The target is an SH3 domain-containing protein from Sphingomonas, and the sequence shown may be only one domain of it. The starting design is a minibinder of 68 residues, in which a few strands sit beside one long helix. One edge strand lies along a strand of the target, and the helix covers the neighboring surface. Every structure and every statement about binding here comes from computation, not from an experiment.

Target sequence: MPIDLRVDAVRGDLADVDLADRVFAPHYAKACAFNVIATTELRAAPSAEAETMVSLNPGEQFDLLDISGGWGWGRSAGAVGYVVSNAIEPL

Starting design: GKIEIKFRIRAIDIGKNLYKYIFEIIEKEGDKEYVFSFSAIGREDPEKIRELVREFKRRYREFRRLLQ

Predicted starting complex, target first:
């Protein structure tokens, strides 16, 4: 199946290790389960002004691939995107 | 040729009692070198780290078969 960046975690130099059979990347990440602890937005880019893809509520799971600059990158609610890192904690 | 294989783990403190663990396998064959790596973020938890090591090794074997 072709890669769909809205649901397949691939960016720049990093890809979800679950995609290693379809995507060659210099580095991979293993998604790890985190919990959303405050109402927040899953965004298309690591910016408070970026498009909101979906709202996340406390108790939802966020499968975290990377954290940088105060933003977590990962998957939740069927989409891949960015959430402020203060809104998540490991399960 | 012979392939020499080295395994390495690094842990980077990223604050809030979280670490970024980087697992690497380095293959050398003559003057050629290839690195397979994945990272994972979590608390310092020895049982979880052992699970990640096992998964990393399994993922490496699967990835290597795709290259043949």
């Amino acid at each position: 199946m072709p890669i769909d960046l809205r649901v397949d975690a691939v960016r720049g130099d990093l890809a979800d290790v679950d995609l290693a059979d379809r995507v060659f990347a210099p580095h991979y990440a293993k998604a790890c389960a985190f919990n959303v602890i405050a109402t927040t937005e899953l965004r298309a880019a690591p910016s408070a002004e970026a498009e909101t893809m979906v709202s996340l509520n406390p108790g939802e799971q966020f499968d975290l691939l990377d954290i940088s600059g105060g933003w977590g990158w990962g998957r939740s609610a069927g989409a891949v995107g960015y959430v402020v890192s203060n809104a998540i904690e490991p399960l | 040729g012979k392939i020499e294989i080295k395994f390495r783990i690094r842990a980077i403190d990223i604050g809030k009692n979280l670490y970024k663990y980087i697992f690497e396998i380095i293959e050398k064959e003559g003057d050629k070198e290839y690195v397979f790596s994945f990272s994972a973020i979590g608390r310092e938890d020895p049982e979880k780290i052992r699970e990640l090591v096992r998964e990393f090794k399994r993922r490496y074997r699967e990835f290597r078969r795709l290259l043949q």

Look first at how the binder sits. Its third strand, residues 34 to 41, runs beside the target's Y28 and K30, and S37 and S39 share backbone hydrogen bonds with them. S37 also hydrogen-bonds to the target's H27. On the second strand, L18 rests against the target's F34 and P90, while K20 forms a salt bridge with D66. The helix brings two more charge pairs, E55 with the target's K30 and R59 with its D18, and F63 and L66 add greasy contacts near its F24 and D21. This is the first working design, and each variant below is judged against whichever design holds that place at the time.

What's the likely effect of L66->M? Likely no real change in binding. Residue 66 lies near the end of the helix, where leucine touches the target's D21, and methionine touches it too. Both side chains are greasy and similar in size, which probably explains the tie. The working design stays as it was.

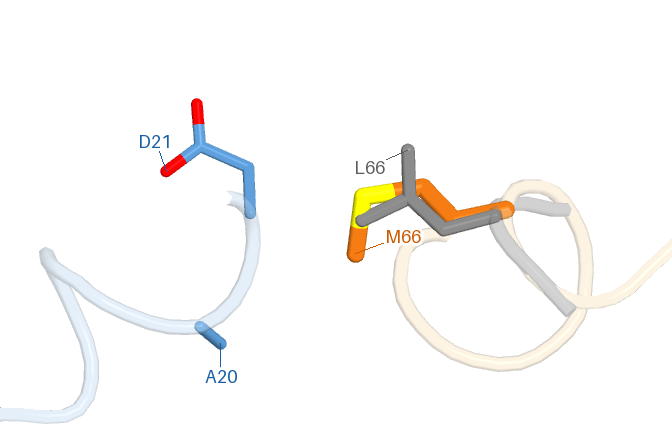
Close-up of L66->M, with the old side chain in gray, the new one in orange and the target's A20 and D21 in blue. Throughout, dashed lines are the polar contacts of just the one model drawn; the text counts only contacts that most of the models share.

Should S37->E + R59->Y go into the affinity-maturation round? No; together they seem to undermine binding badly. On the third strand, E37 keeps the hydrogen bond to the target's H27 and the backbone pairing with Y28. On the helix, Y59 keeps a hydrogen bond to D18 but gives up arginine's salt bridge. Losing that charge pair may be part of the cost, though the two substitutions can't be separated here. Neither is kept.

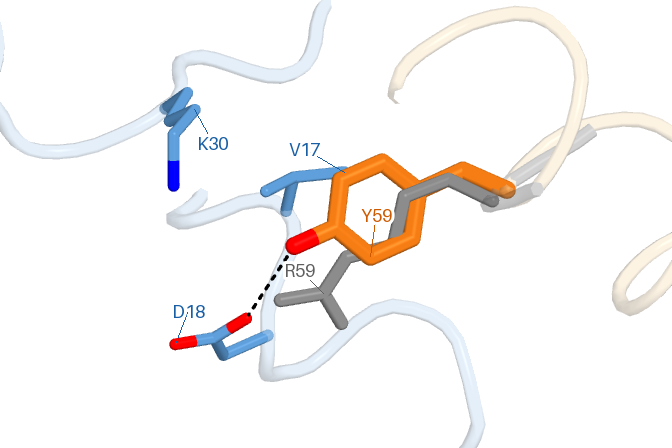
Close-up of R59->Y with the target's V17, D18 and K30.

Does binding survive L18->M intact? Yes, and it is predicted to improve. M18 still rests on the target's F34 and P90, just as leucine did. The difference shows up around it: I14 now reaches I67, and K16 trades its hydrogen bond with N86 for bonds to the backbone of S85 and I88. Methionine's flexible, greasy chain probably suits this patch, and the neighbors seem to settle better alongside it. I41 does lose its contacts with D66 and I67. M18 joins the working design.

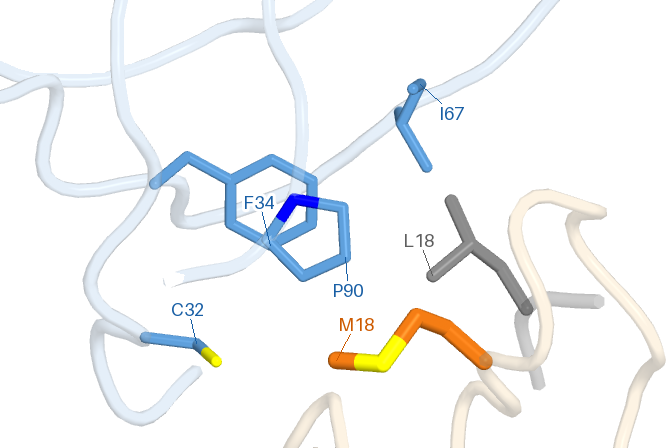
Close-up of L18->M with the target's C32, F34, I67 and P90.

Tell me whether R59->N affects how the binder binds the target. It seems to: binding is predicted to weaken. In the working design, R59 lies against the target's V17 and forms a salt bridge with D18. Asparagine is shorter and uncharged, so the salt bridge goes and only a faint touch on V17 remains. Losing the charge pair is the likely reason. R59 stays.

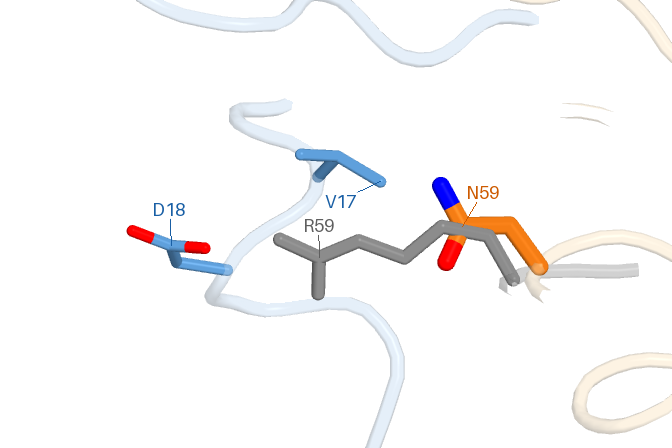
Close-up of R59->N with the target's V17 and D18.

Now that M18 is in place, does the S37->E + R59->Y variant show enhanced affinity over the working design? No, the prediction is diminished affinity. E37 still lies against the target's H27 and keeps its backbone bond to Y28, but the side chain's hydrogen bond to H27 is gone. Y59 touches V17 without any link to D18. Contacts from A40, F63 and L66 drop out as well. The missing charge pair at D18 is again a plausible factor, but the pair of substitutions still hides which one matters more. The working design is unchanged.

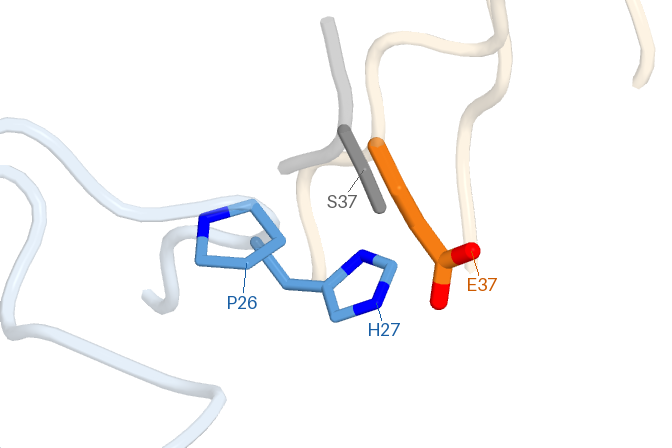
Close-up of S37->E with the target's P26 and H27.

With A40->V + L52->I, does the variant still hold onto the target as well as before? No, it is predicted to hold on less well. A40 on the third strand and L52 on the helix both rest on the target's K30. V40 only grazes that lysine, and I52 doesn't reach it steadily. E55 loses its packing there too. Weaker cover over K30 is a fair guess at the cause, with the blame shared between the two. Both substitutions are dropped.

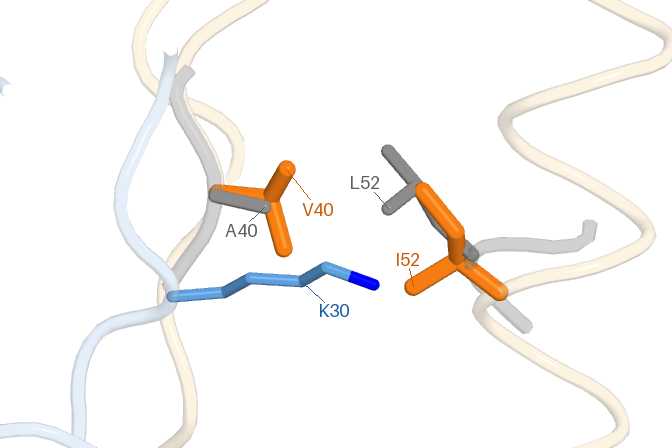
Close-up of A40->V and L52->I with the target's K30.

What's the likely effect of M18->R + E55->Y? Likely a large loss in binding. R18 still touches the target's P90 but leaves F34, and Y55 moves to V17, ending the salt bridge with K30. A40 and L52 also lose their hold on K30, and R43 loses a hydrogen bond to the backbone of L91. A charged arginine is probably a poor match for the greasy patch of F34 and P90, although the change at 55 may contribute. M18 and E55 remain.

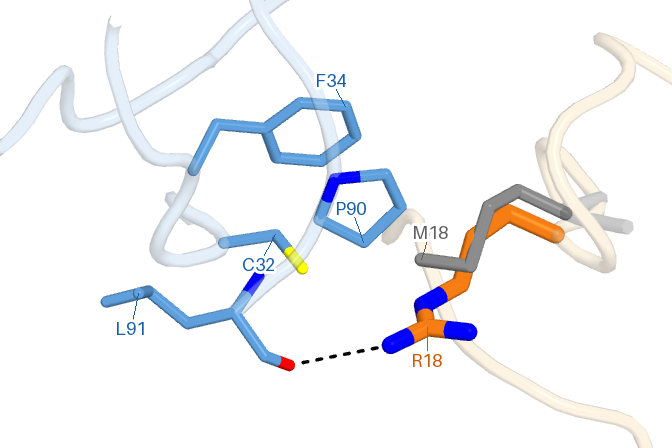
Close-up of M18->R with the target's C32, F34, P90 and L91.

Should E55->Q go into the affinity-maturation round? Optional; predicted binding seems unaffected. That may surprise you, because glutamine is neutral, ends the salt bridge with the target's K30 and hardly meets that residue. A40 and L52 let go of K30 as well. On the other side of the ledger, F36 gains a contact with P26, F38 gains one with Y28, and S37 gains a backbone bond to P26. Those gains may offset the losses, but the contacts don't settle it. E55 is kept.

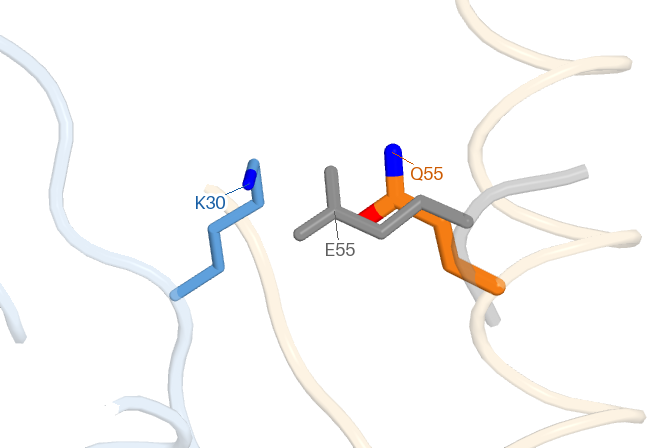
Close-up of E55->Q with the target's K30.

Does binding survive M18->L + E62->I intact? No, it is predicted to weaken. L18 still covers the target's F34 and P90, but I14 lets go of I67, and K16 loses its bonds to the backbone of S85 and I88. Residue 62, on the helix, has no lasting contact with the target before or after. The loss fits the idea that methionine suits position 18 better than leucine, though E62->I came along and can't be ruled out. The working design keeps M18 and E62.

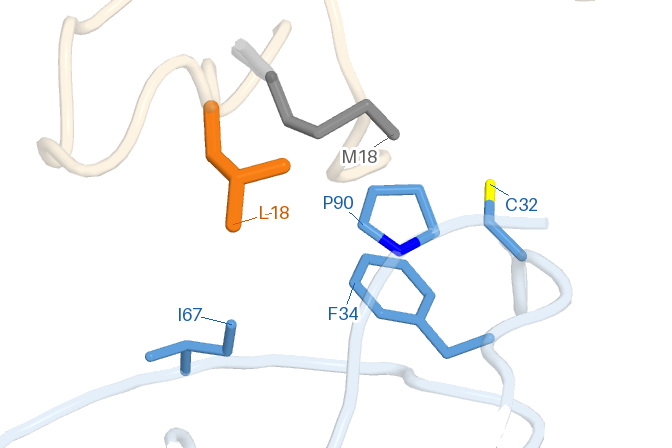
Close-up of M18->L with the target's C32, F34, I67 and P90.

Tell me whether S39->Y affects how the binder binds the target. It seems to: the prediction is weaker binding. S39 sits mid-strand, where its backbone pairs with the target's Y28 and K30 and its side chain also bonds to the backbone of Y28. Y39 keeps the backbone pairing and leans on A29, but the side-chain bond is lost. So are K16's salt bridge with E89 and R59's with D18. The tyrosine is probably too bulky for this close strand pairing. S39 stays.

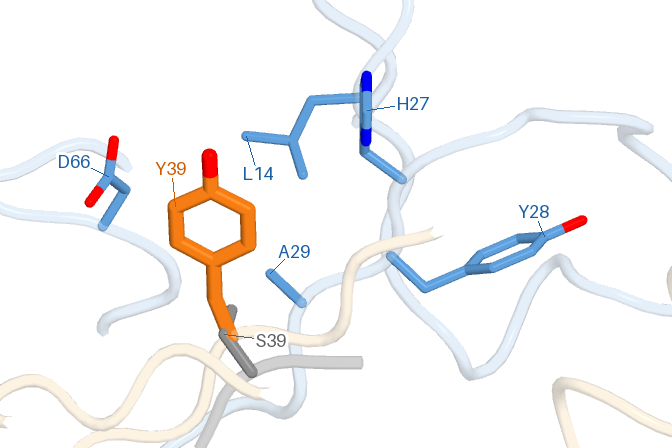
Close-up of S39->Y with the target's L14, H27, Y28, A29 and D66.

Does the F36->M + S39->G variant show enhanced affinity over the working design? No, diminished, by the computed ranking. F36 rests on the target's Y28, an aromatic beside an aromatic, while M36 makes only slight contact with A25, P26 and H27. G39 keeps the backbone bonds to Y28 and K30 but has no side chain to make the extra one. Either loss could matter, and this variant doesn't tell them apart. Neither substitution is carried forward.

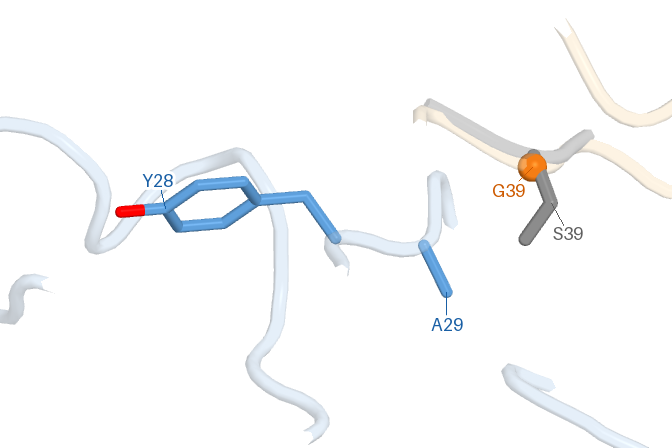
Close-up of S39->G with the target's Y28 and A29.

With F38->L + K48->I, does the variant still hold onto the target as well as before? Yes, and even better, according to the prediction. On the third strand, F38 touches the target's V17 and K30. L38 touches both and adds Y28 and A29. Residue 48, on the helix, makes no steady contact with the target in either form. The smaller greasy side chain may fit more snugly at 38, but K48->I could also have helped in a way the contacts don't show. Both substitutions enter the working design.

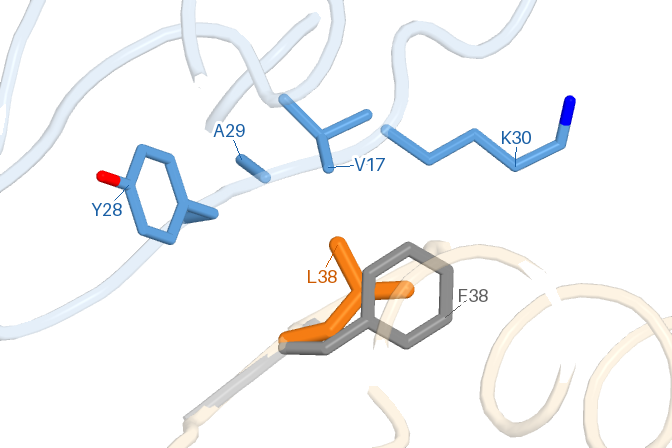
Close-up of F38->L with the target's V17, Y28, A29 and K30.

What's the likely effect of S37->H + L52->I? Likely a severe loss in binding. H37 keeps everything S37 had: the hydrogen bond and packing with the target's H27, and the backbone bond to Y28. The visible damage is around K30, where I52 no longer reaches, L38 pulls away and E55 loses its salt bridge. Weaker cover of K30 probably contributes, but the contacts at 37 don't reveal what histidine itself does. The working design holds its place.

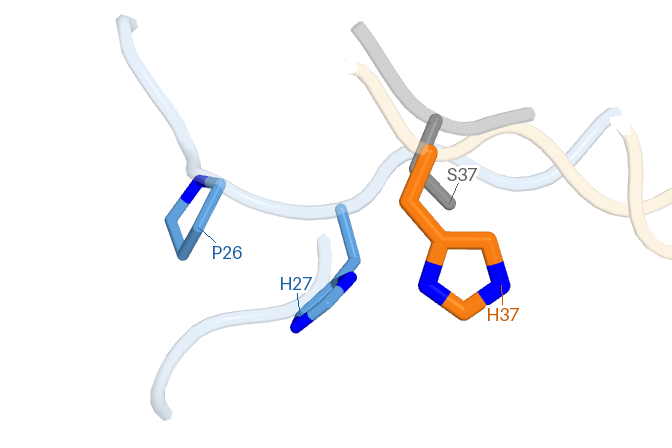
Close-up of S37->H with the target's P26 and H27.

Should R59->N + L66->M go into the affinity-maturation round? No; they seem to undermine binding in the model. N59 still touches the target's V17 but has no salt bridge with D18. M66 keeps D21 and adds A20, and L38 loses K30. The broken charge pair is the likeliest cause, since R59->N also looked harmful by itself and L66->M looked neutral in the starting design. R59 and L66 stay.

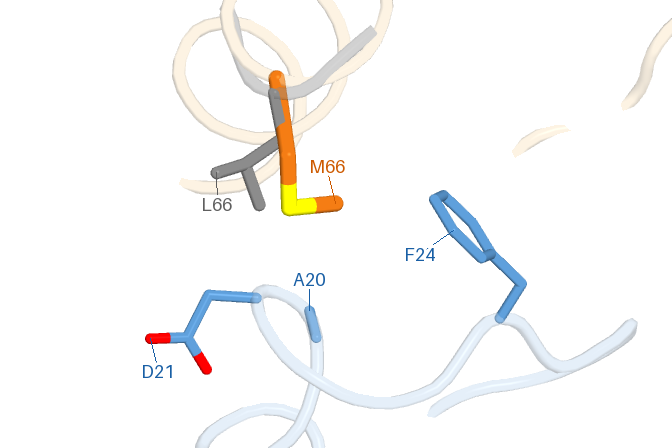
Close-up of L66->M with the target's A20, D21 and F24.

Does binding survive S37->H + A40->I intact? No, it is predicted to weaken greatly. The contacts at the two sites look healthy: H37 keeps the target's H27 and Y28 and adds a backbone bond to P26, while I40 still rests on K30. Elsewhere, L38 and L52 both leave K30, and F63 leaves F24. The larger side chains may be crowding the strand, but that is only a guess, and neither can be singled out. Both are set aside.

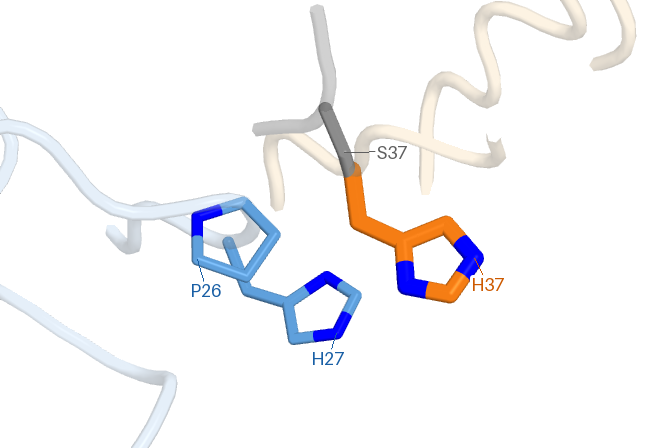
Close-up of S37->H with the target's P26 and H27.

Tell me whether G42->A affects how the binder binds the target. It doesn't appear to, in the prediction. Residue 42 ends the third strand and has no steady contact with the target as glycine or as alanine. Nearby, I41 swaps the target's C32 for D66. A small change facing no target residue probably has little to alter. G42 stays.

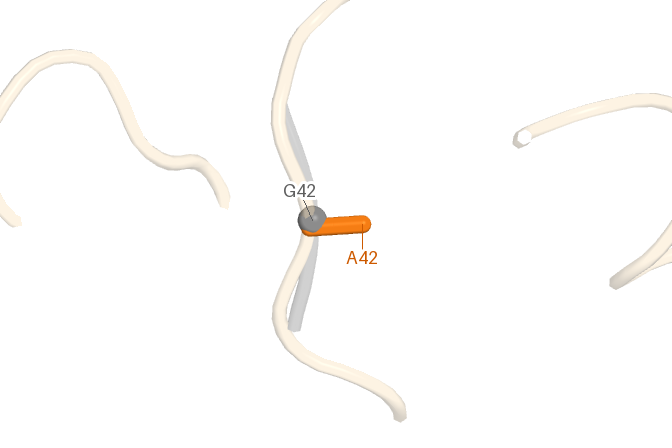
Close-up of G42->A, with no target residue near enough to be drawn.

Does the L52->I variant show enhanced affinity over the working design? No, diminished, as computed. Here the substitution stands alone. L52 lies on the target's K30, I52 loses that contact, and L38 loses its own contact with K30 too. Isoleucine is just as greasy but shaped differently, so the likely problem is reach rather than polarity. L52 stays.

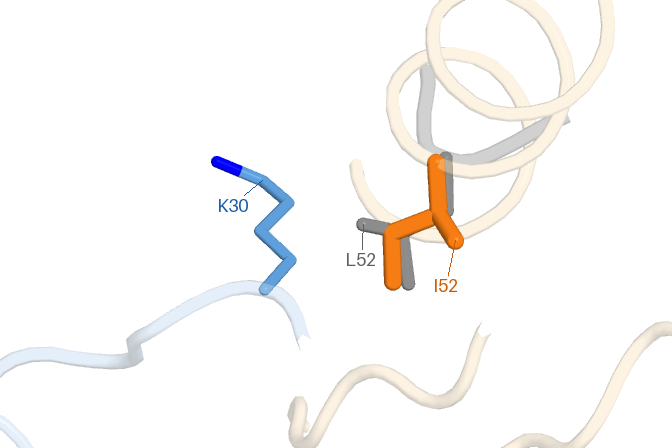
Close-up of L52->I with the target's K30.

That leaves the working design as the overall best, predicted to bind better than the start. It carries L18->M, F38->L and K48->I.

Final design: GKIEIKFRIRAIDIGKNMYKYIFEIIEKEGDKEYVFSLSAIGREDPEIIRELVREFKRRYREFRRLLQ

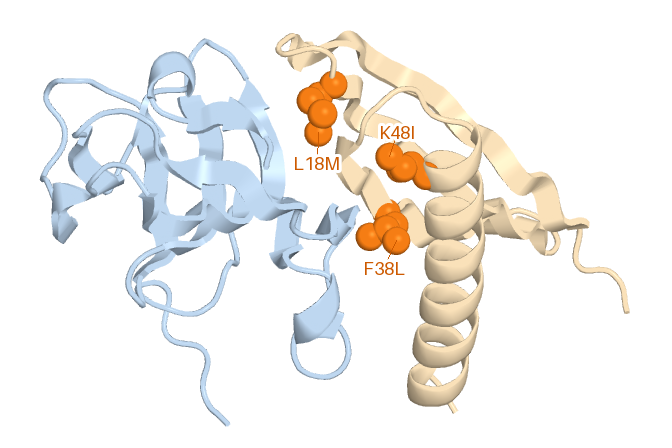
The whole final complex, with the target in pale blue, the binder in pale orange and the side chains that differ from the start as orange spheres.

So what does this target seem to want? The predictions favor a strand that pairs closely with the target's Y28 and K30, with small serines at 37 and 39. Tyrosine at 39 looks harmful by itself. Glutamate or histidine at 37 appears only in losing pairs, so the warning there is softer.

Beside that strand, position 18 wants a flexible, greasy side chain against F34 and P90. Methionine is favored over leucine, and arginine looks like one to avoid, though it was tried only alongside another change. Leucine at 38 is promising, but it shares its gain with K48->I.

On the helix, R59 is the charge to protect, because it pairs with the target's D18 and asparagine there weakens predicted binding. L52 should stay leucine to cover K30. The salt bridge from E55 to that same lysine looks less critical, since glutamine does about as well. L66->M and G42->A also look neutral, which makes those positions freer to vary than the strand's core.